Substitutions in a nanobody against LYR motif-containing protein 2

The target was LYR motif-containing protein 2 from bdelloid rotifers, or possibly one domain of it. The site was a largely helical surface, where aromatic and aliphatic side chains lay among acidic ones.

Target sequence: MNQLSLKHFIVRSQVVALYRDIMRTLLKIDDQDYRKEMREWARTEFNRCRKLTDLGEIRTQVALGRRHLNELKLTMQMAS

The binder was a 112-residue nanobody, which approached this surface with all three of its CDR loops.

Starting sequence: EVQLVESGGGLVQAGGSLRLSCVASGIDVRLVMMAWYRQPPGNERDWVATILYESTRYADSVKGRFTVSRDNAKNTLYLQMNSLEPEDTATYYCWDRARKIWGQGTLVTVSS

Here is the predicted structure of the unmutated complex.
Amino acid sequence: MNQLSLKHFIVRSQVVALYRDIMRTLLKIDDQDYRKEMREWARTEFNRCRKLTDLGEIRTQVALGRRHLNELKLTMQMAS
Amino acid sequence: EVQLVESGGGLVQAGGSLRLSCVASGIDVRLVMMAWYRQPPGNERDWVATILYESTRYADSVKGRFTVSRDNAKNTLYLQMNSLEPEDTATYYCWDRARKIWGQGTLVTVSS
């Protein structure tokens, strides 16, 4: 396995881990219909990211997604 | 409490453009699922567009003509409407999906 293949594997693993963390957080939404809509949007974004091939673009999307996850947690903290 | 205030509606000729604003208080528009709906005279409210983070969805009738955006510094959601048609005449509402809160609406009239 060359360095590029390992770097791609690591970055794609980060996408999967981010998606898992997002879905776990969304389970805490009490409104069942809203929870379903939010999970659908997250799945659409995950599938789009899985189709990306440029390493830099994938890294950018992971970083952006982590920021969005933190903001979501803050919103849920304020609502509760 | 959450309040949504729409503005920017008015009379415009067919083919024209208009930008609607939805100023929010009590929420952060970056962090919640927001939508635009419209209610044509004598009809039910129709979905126009939805935004969540950088992801947007549009009704087929407005794709390519309307664009949703945000100004985070002003906590404001925008609807840019281009190539307007008489069929776009309606009262436009901004909608907080999570809290099911509507704004008061802003009237858009498109004349031929």
């Amino acid at each position: 396995m060359n360095q590029l293949s390992l770097k791609h594997f690591i970055v794609r693993s980060q996408v999967v881990a981010l998606y898992r963390d997002i879905m776990r957080t969304l389970l805490k939404i009490d409104d069942q219909d809203y929870r379903k809509e939010m999970r659908e949007w997250a799945r659409t974004e995950f599938n789009r990211c899985r189709k990306l091939t440029d390493l830099g673009e994938i890294r950018t999307q992971v970083a952006l997604g982590r920021r969005h996850l933190n903001e979501l947690k803050l919103t849920m903290q304020m609502a509760s | 409490e959450v309040q949504l205030v729409e503005s920017g509606g008015g009379l415009v000729q067919a083919g024209g453009s208009l930008r609607l604003s939805c100023v929010a208080s009590g929420i952060d528009v970056r962090l919640v699922m927001m939508a635009w709906y419209r209610q044509p005279p004598g009809n039910e409210r129709d979905w126009v567009a939805t935004i969540l983070y950088e992801s947007t969805r549009y009704a087929d009738s407005v794709k390519g003509r309307f664009t949703v955006s945000r100004d985070n510094a002003k906590n404001t959601l925008y609807l840019q409407m281009n190539s307007l048609e008489p069929e776009d005449t309606a009262t436009y509402y901004c909608w907080d999906r999570a809290r099911k809160i509507w704004g008061q609406g802003t009237l858009v009239t498109v004349s031929s």

Residues are numbered sequentially along each chain, without an antibody numbering scheme. The structures were computed, and each change in binding reflects a model's rating of the variant's interface, not a measurement. Every variant was built on and compared with the reference, meaning the best design up to that point. Substitutions always refer to the binder.

1. With L52D in CDR2, predicted affinity fell sharply. The leucine had rested against target M38 and W41, whereas the aspartate variant could not be placed with confidence. A short, charged side chain probably made a poor partner for methionine and tryptophan, since burying a carboxylate means stripping away its water.

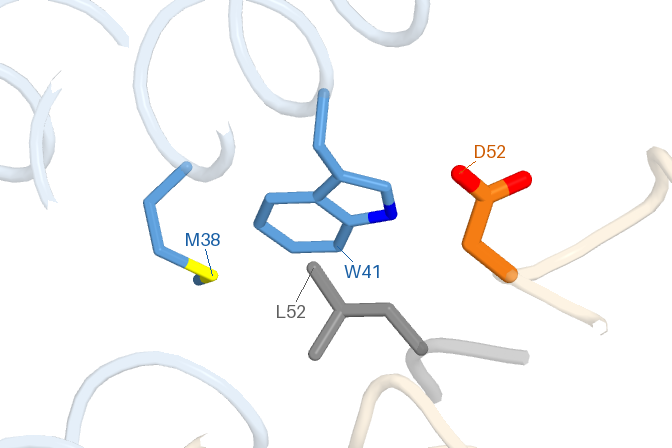
The L52D substitution beside target M38 and W41, with the old side chain in gray, the new one in orange and target residues in blue. Each close-up shows one of several predicted models, with close polar atoms joined by dashes; a bond that most other predictions lack is treated as absent in the text.

2. R30F in CDR1 left predicted affinity essentially unchanged. Neither arginine nor phenylalanine made a lasting contact with the target. Elsewhere, binder L31 reached target H68 and binder R99 hydrogen-bonded to target T75, while binder M33 lost target Y34 and E37. These gains and losses may have cancelled, and the starting design remained the reference.

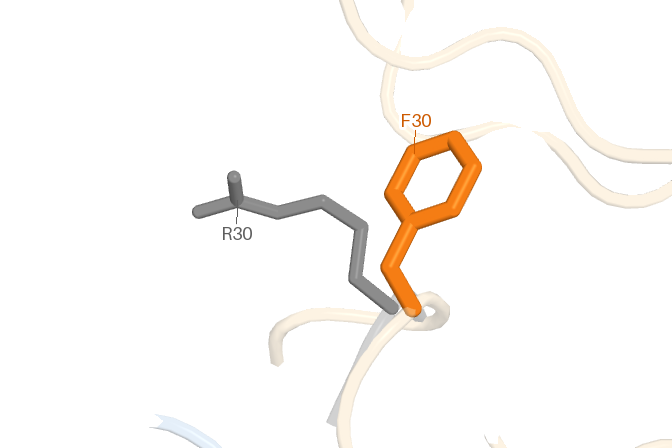
The R30F substitution, with the old binder laid onto the new pose and no target residue near enough to draw.

3. L52R was predicted to destabilize the complex. Leucine's packing against target M38 and W41 gave way to an uncertain binding pose. With both a negative and a positive replacement faring poorly, the likely explanation was that this patch favored a nonpolar side chain.

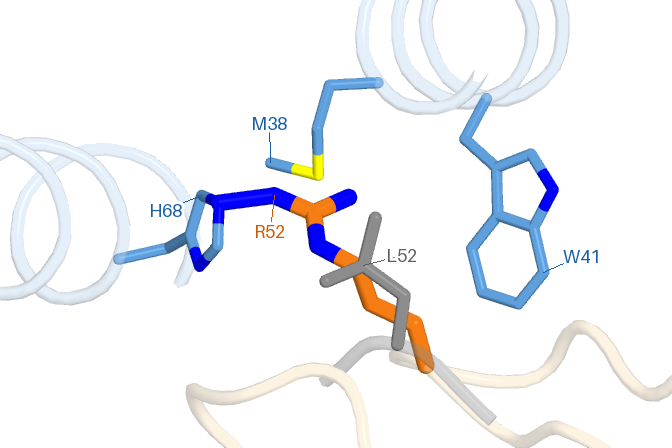
The L52R substitution with target M38, W41 and H68.

4. For A98I in CDR3, the predicted effect was negative. Alanine's methyl group had lain against target Y34, and with isoleucine no reliable pose emerged. Both residues are hydrophobic, so the difficulty may have been the room needed for a larger, branched side chain.

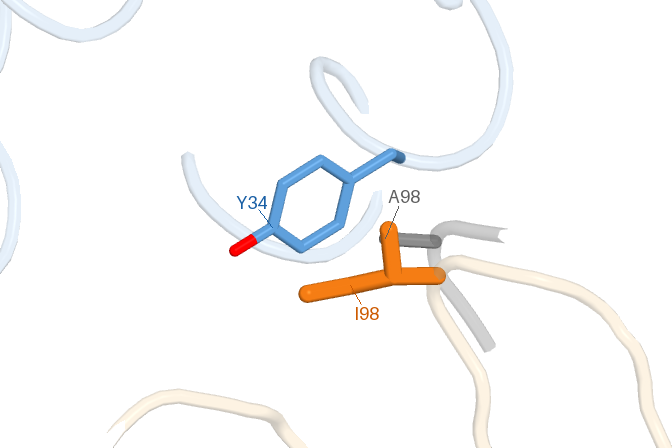
The A98I substitution next to target Y34.

5. K100T, also in CDR3, was inferior by the score. The lysine had only grazed target D31, and the threonine variant had no dependable pose. So faint a contact hardly explained the loss, although a long, positive side chain could have offered an attraction to the aspartate that threonine could not.

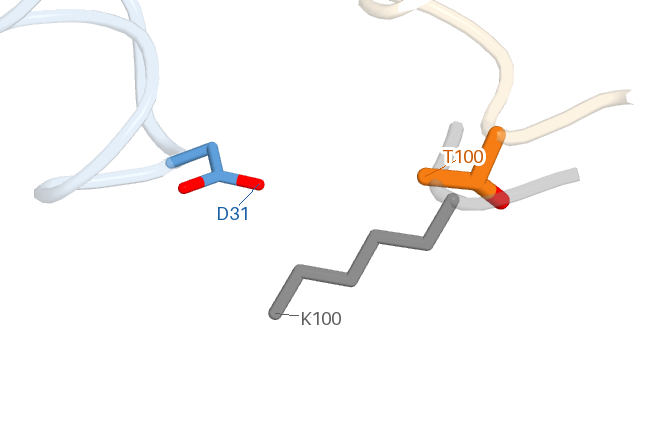
The K100T substitution near target D31.

6. L31I+R99N, spanning CDR1 and CDR3, had a neutral predicted effect. Isoleucine lay against target E71 just as leucine had, and position 99 had no consistent partner as either arginine or asparagine. A hydrogen bond appeared between binder Y53 and the backbone of target H68, but the pair was not kept.

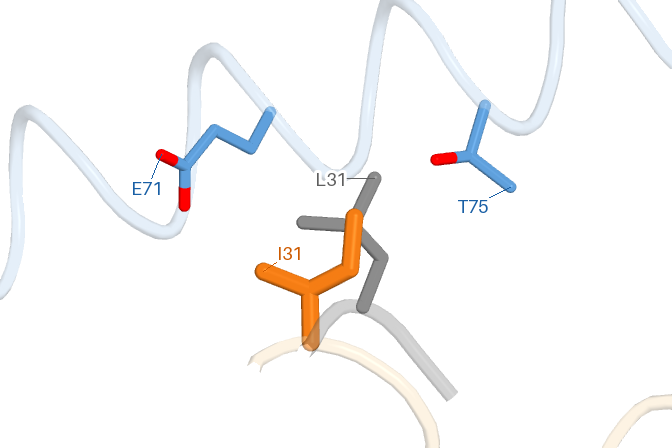
The L31I substitution from L31I+R99N, with target E71 and T75.

7. L31I alone also left predicted affinity where it was. The contact with target E71 persisted, and binder Y53 again bonded to the backbone of target H68. The two isomers seemed interchangeable here, and comparison with the previous variant suggested that R99N had mattered little. The starting design was still the reference.

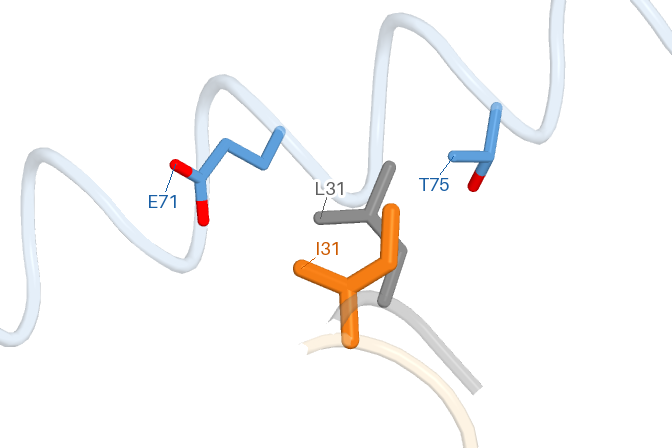
The single L31I substitution with target E71 and T75.

8. With R30H+R57W, predicted affinity rose. Position 30 in CDR1 still had no stable partner. In CDR2, R57 had formed a salt bridge with target E40 and lain against target W41; tryptophan gave up the bridge and kept the packing. Binder Y53 also gained contact with target W41, while binder M33, T50 and S55 stopped packing against it.

Aromatic rings may have suited that tryptophan better than the earlier arrangement, but neither substitution was tested alone, so the credit belonged to the pair. This variant became the reference.

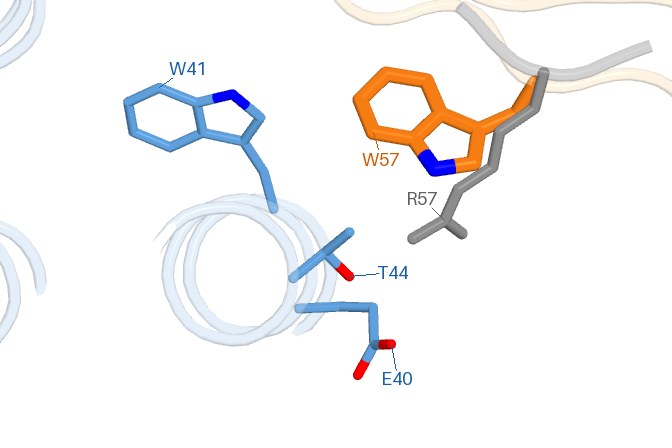
The R57W substitution from R30H+R57W, with target E40, W41 and T44.

9. Y53F+S55F in CDR2 made no appreciable difference to predicted affinity. In the reference, Y53 touched target W41 and H68 and hydrogen-bonded to the H68 backbone. Phenylalanine lost that bond but added target E71 and L72. At position 55, serine's hydrogen bonds to target W41 and E45 were replaced by packing against W41, E45 and H68.

The backbone of binder L31 also bonded to target T75. Wider packing may simply have offset the lost polar contacts, and the reference stood.

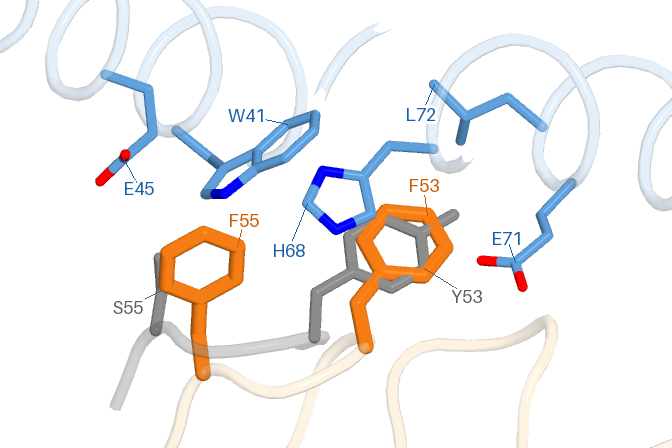
The Y53F+S55F substitutions among target W41, E45, H68, E71 and L72.

10. Y53F by itself was level with the reference by the score. The ring stayed against target W41 and H68 and gained L72, while removing the hydroxyl cost the bond to the H68 backbone. That bond appeared dispensable, though the exchange brought no advantage in this background and was not adopted.

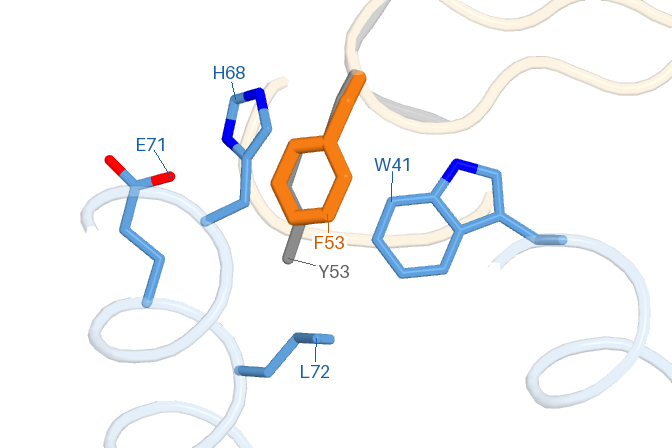
The Y53F substitution with target W41, H68, E71 and L72.

11. M33I+K100R was predicted to destabilize the complex severely. In the reference, M33 in CDR1 lay against target Y34 and E37, and K100 now formed a salt bridge with target D31. The variant yielded no trustworthy pose. Isoleucine branches near the backbone and arginine ends in a broader group than lysine, so either might have fitted badly, but their effects could not be separated.

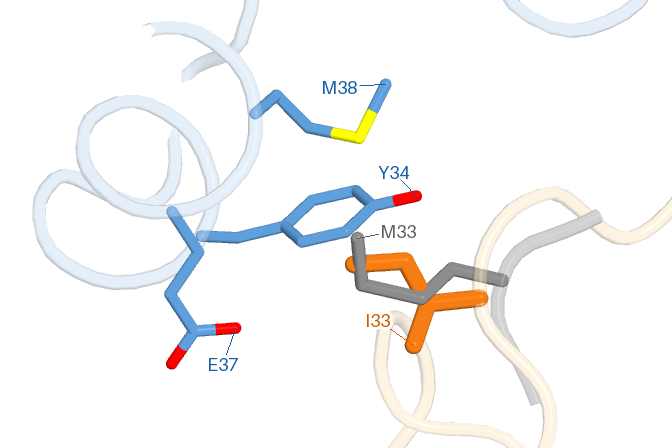
The M33I substitution from M33I+K100R, with target Y34, E37 and M38.

12. Y53A lowered predicted affinity. Alanine still touched target W41 and H68, but both the ring and its hydrogen bond were gone. New contacts elsewhere did not compensate: binder L31 met target R67, binder V32 met target E71, and binder R99 formed a salt bridge with that glutamate. Because phenylalanine had been tolerated without the hydroxyl, the missing ring was the likelier cause.

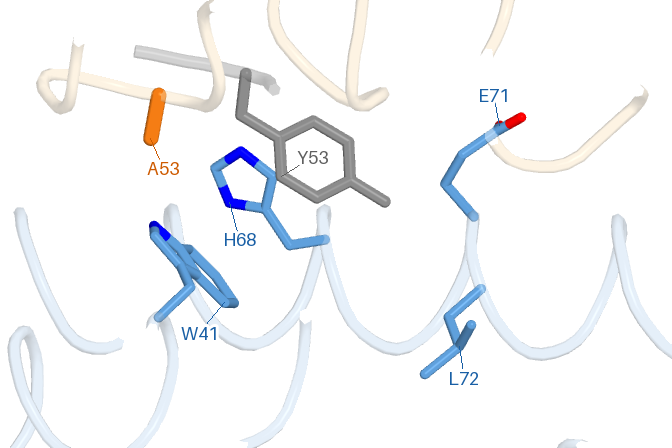
The Y53A substitution with target W41, H68, E71 and L72.

13. The predicted effect of W57Y+K100H was negative. Where tryptophan had packed against target W41, the smaller tyrosine only brushed W41 and T44. Histidine, shorter than lysine and usually uncharged, lost the salt bridge to target D31. Both contacts weakened together, so either or both could have been responsible.

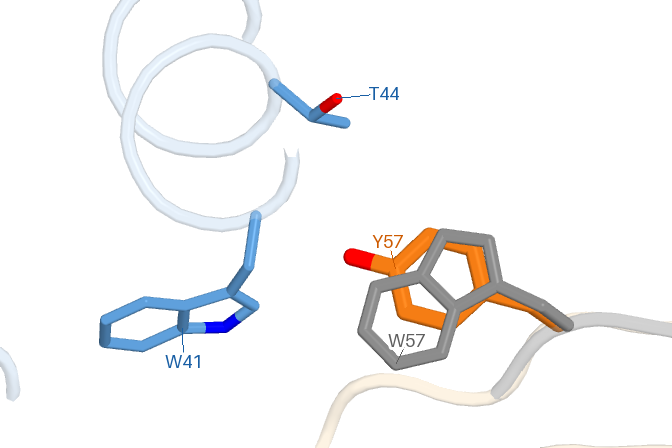
The W57Y substitution from W57Y+K100H, with target W41 and T44.

14. Predicted affinity fell with L31F. Phenylalanine lay against target E71, as leucine had, and binder H30 gained a hydrogen bond to the same residue. The contacts did not account for the decline, though a broad, rigid ring may have fitted less comfortably than an aliphatic chain.

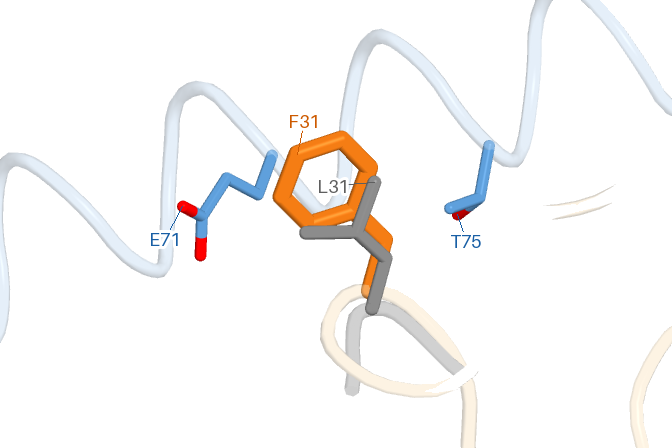
The L31F substitution beside target E71 and T75.

15. L31T likewise proved inferior by the score. Threonine kept the contact with target E71 and added a hydrogen bond to target T75, so again no lost contact explained the result. Taken with the isoleucine and phenylalanine variants, it suggested a preference for a medium-sized aliphatic residue. The R30H+R57W design remained the reference.

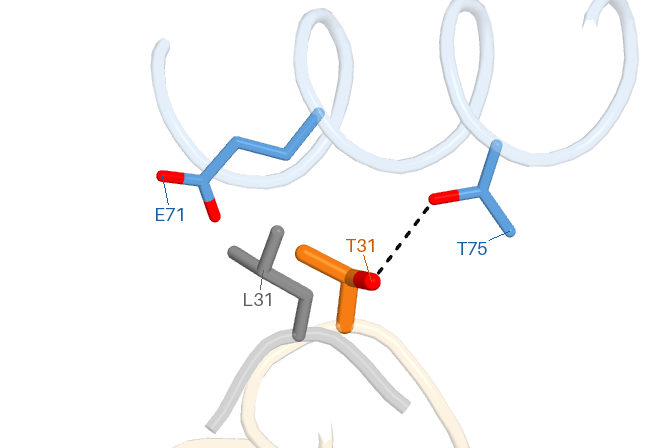
The L31T substitution beside target E71 and T75.

16. V32L in CDR1 was predicted to stabilize the complex. Valine had scarcely reached target T75, whereas leucine packed against both T75 and L72. Its extra carbon probably let it reach a nonpolar surface that valine had left poorly covered. Binder L31 lost its contact with target E71, but the net change was favorable, and this variant became the reference.

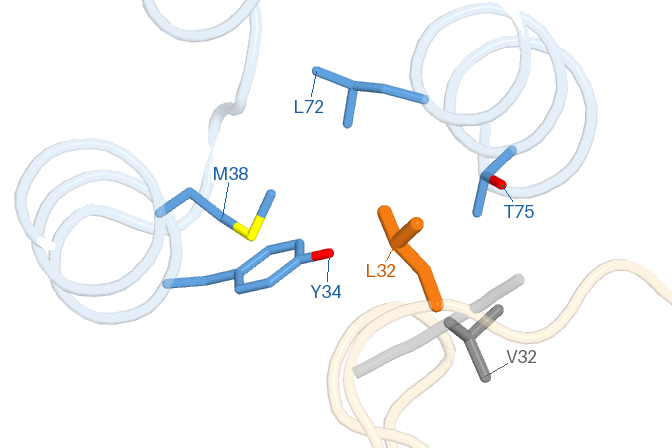
The V32L substitution with target Y34, M38, L72 and T75.

17. Y53F, now on the background containing V32L, raised predicted affinity. The bond to the target H68 backbone was again lost, and the ring extended its contacts from target W41 and H68 to E71 and L72. Binder L32 and F53 now shared target L72, perhaps forming a continuous hydrophobic patch better suited to a ring without a hydroxyl. A previously neutral substitution thus entered the reference once its surroundings had changed.

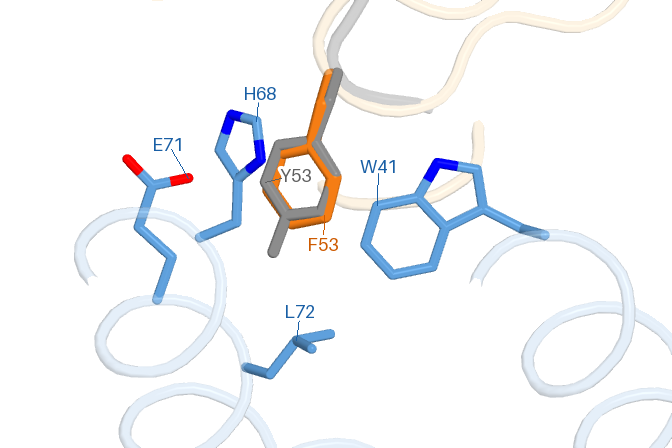
The Y53F substitution on the V32L background, with target W41, H68, E71 and L72.

18. With M33L+F53Y, predicted affinity fell. Leucine retained methionine's contact with target Y34. Tyrosine regained the bond to the target H68 backbone and still touched W41, H68 and E71, but it lost L72, and binder S55 lost its hydrogen bond to target E45. Undoing the previous gain plausibly contributed, while the effect of M33L itself remained unresolved.

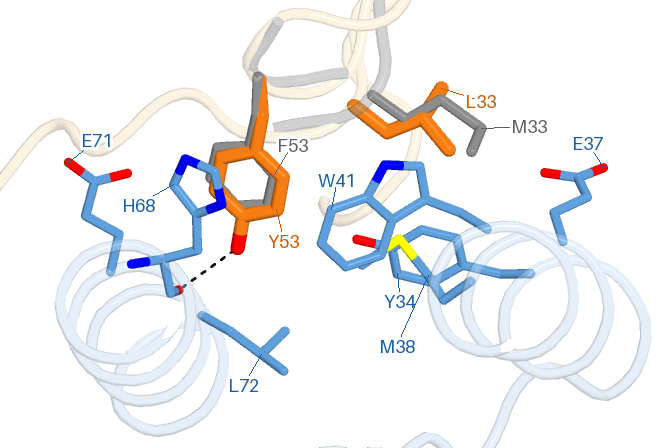
The M33L+F53Y substitutions with target Y34, E37, M38, W41, H68, E71 and L72.

The best design overall was variant 17, carrying R30H+V32L+Y53F+R57W. It was far superior to the starting design by the score, although its predicted interface was only moderately confident.

Final sequence: EVQLVESGGGLVQAGGSLRLSCVASGIDVHLLMMAWYRQPPGNERDWVATILFESTWYADSVKGRFTVSRDNAKNTLYLQMNSLEPEDTATYYCWDRARKIWGQGTLVTVSS

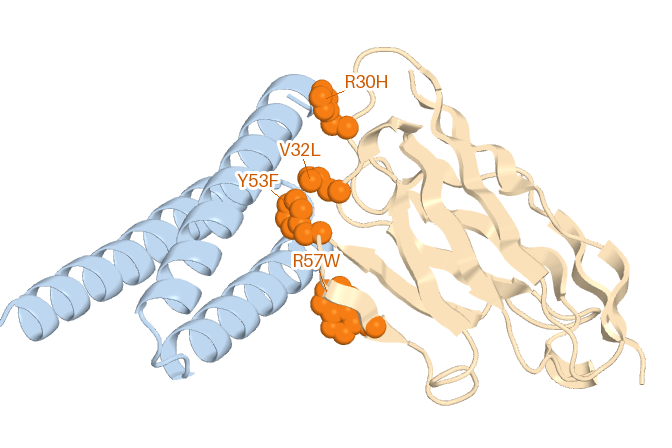
The whole final complex, with the target in pale blue, the binder in pale orange and side chains that differ from the start as orange spheres.

What, then, did this target want from a binder? Above all, the predictions favored nonpolar coverage of target M38, W41 and L72. This came from leucine at binder position 52, leucine at 32, phenylalanine at 53 and tryptophan at 57, the last adopted only together with H30. At the edges, binder D28 and H30 lay against target M78, while binder M33 and a small A98 met target Y34.

Around that core, the favored design placed positive side chains opposite acidic ones: binder R97 paired with target D31 and E37, and binder K100 with target D31. Binder E54 hydrogen-bonded to target H68, and binder S55 to target W41 and E45. Positions 54 and 97 were never varied, so their importance was inferred from contacts alone.

The predictions argued against a charge at binder position 52, isoleucine's bulk at 98, loss of the ring at 53, and phenylalanine or threonine at 31. Every variant that replaced K100 or M33 also fared worse, although only K100T was tested alone. An added hydrogen bond was no guarantee of a gain; what the predictions tended to reward was a hydrophobic side chain sized to fit the surface opposite it.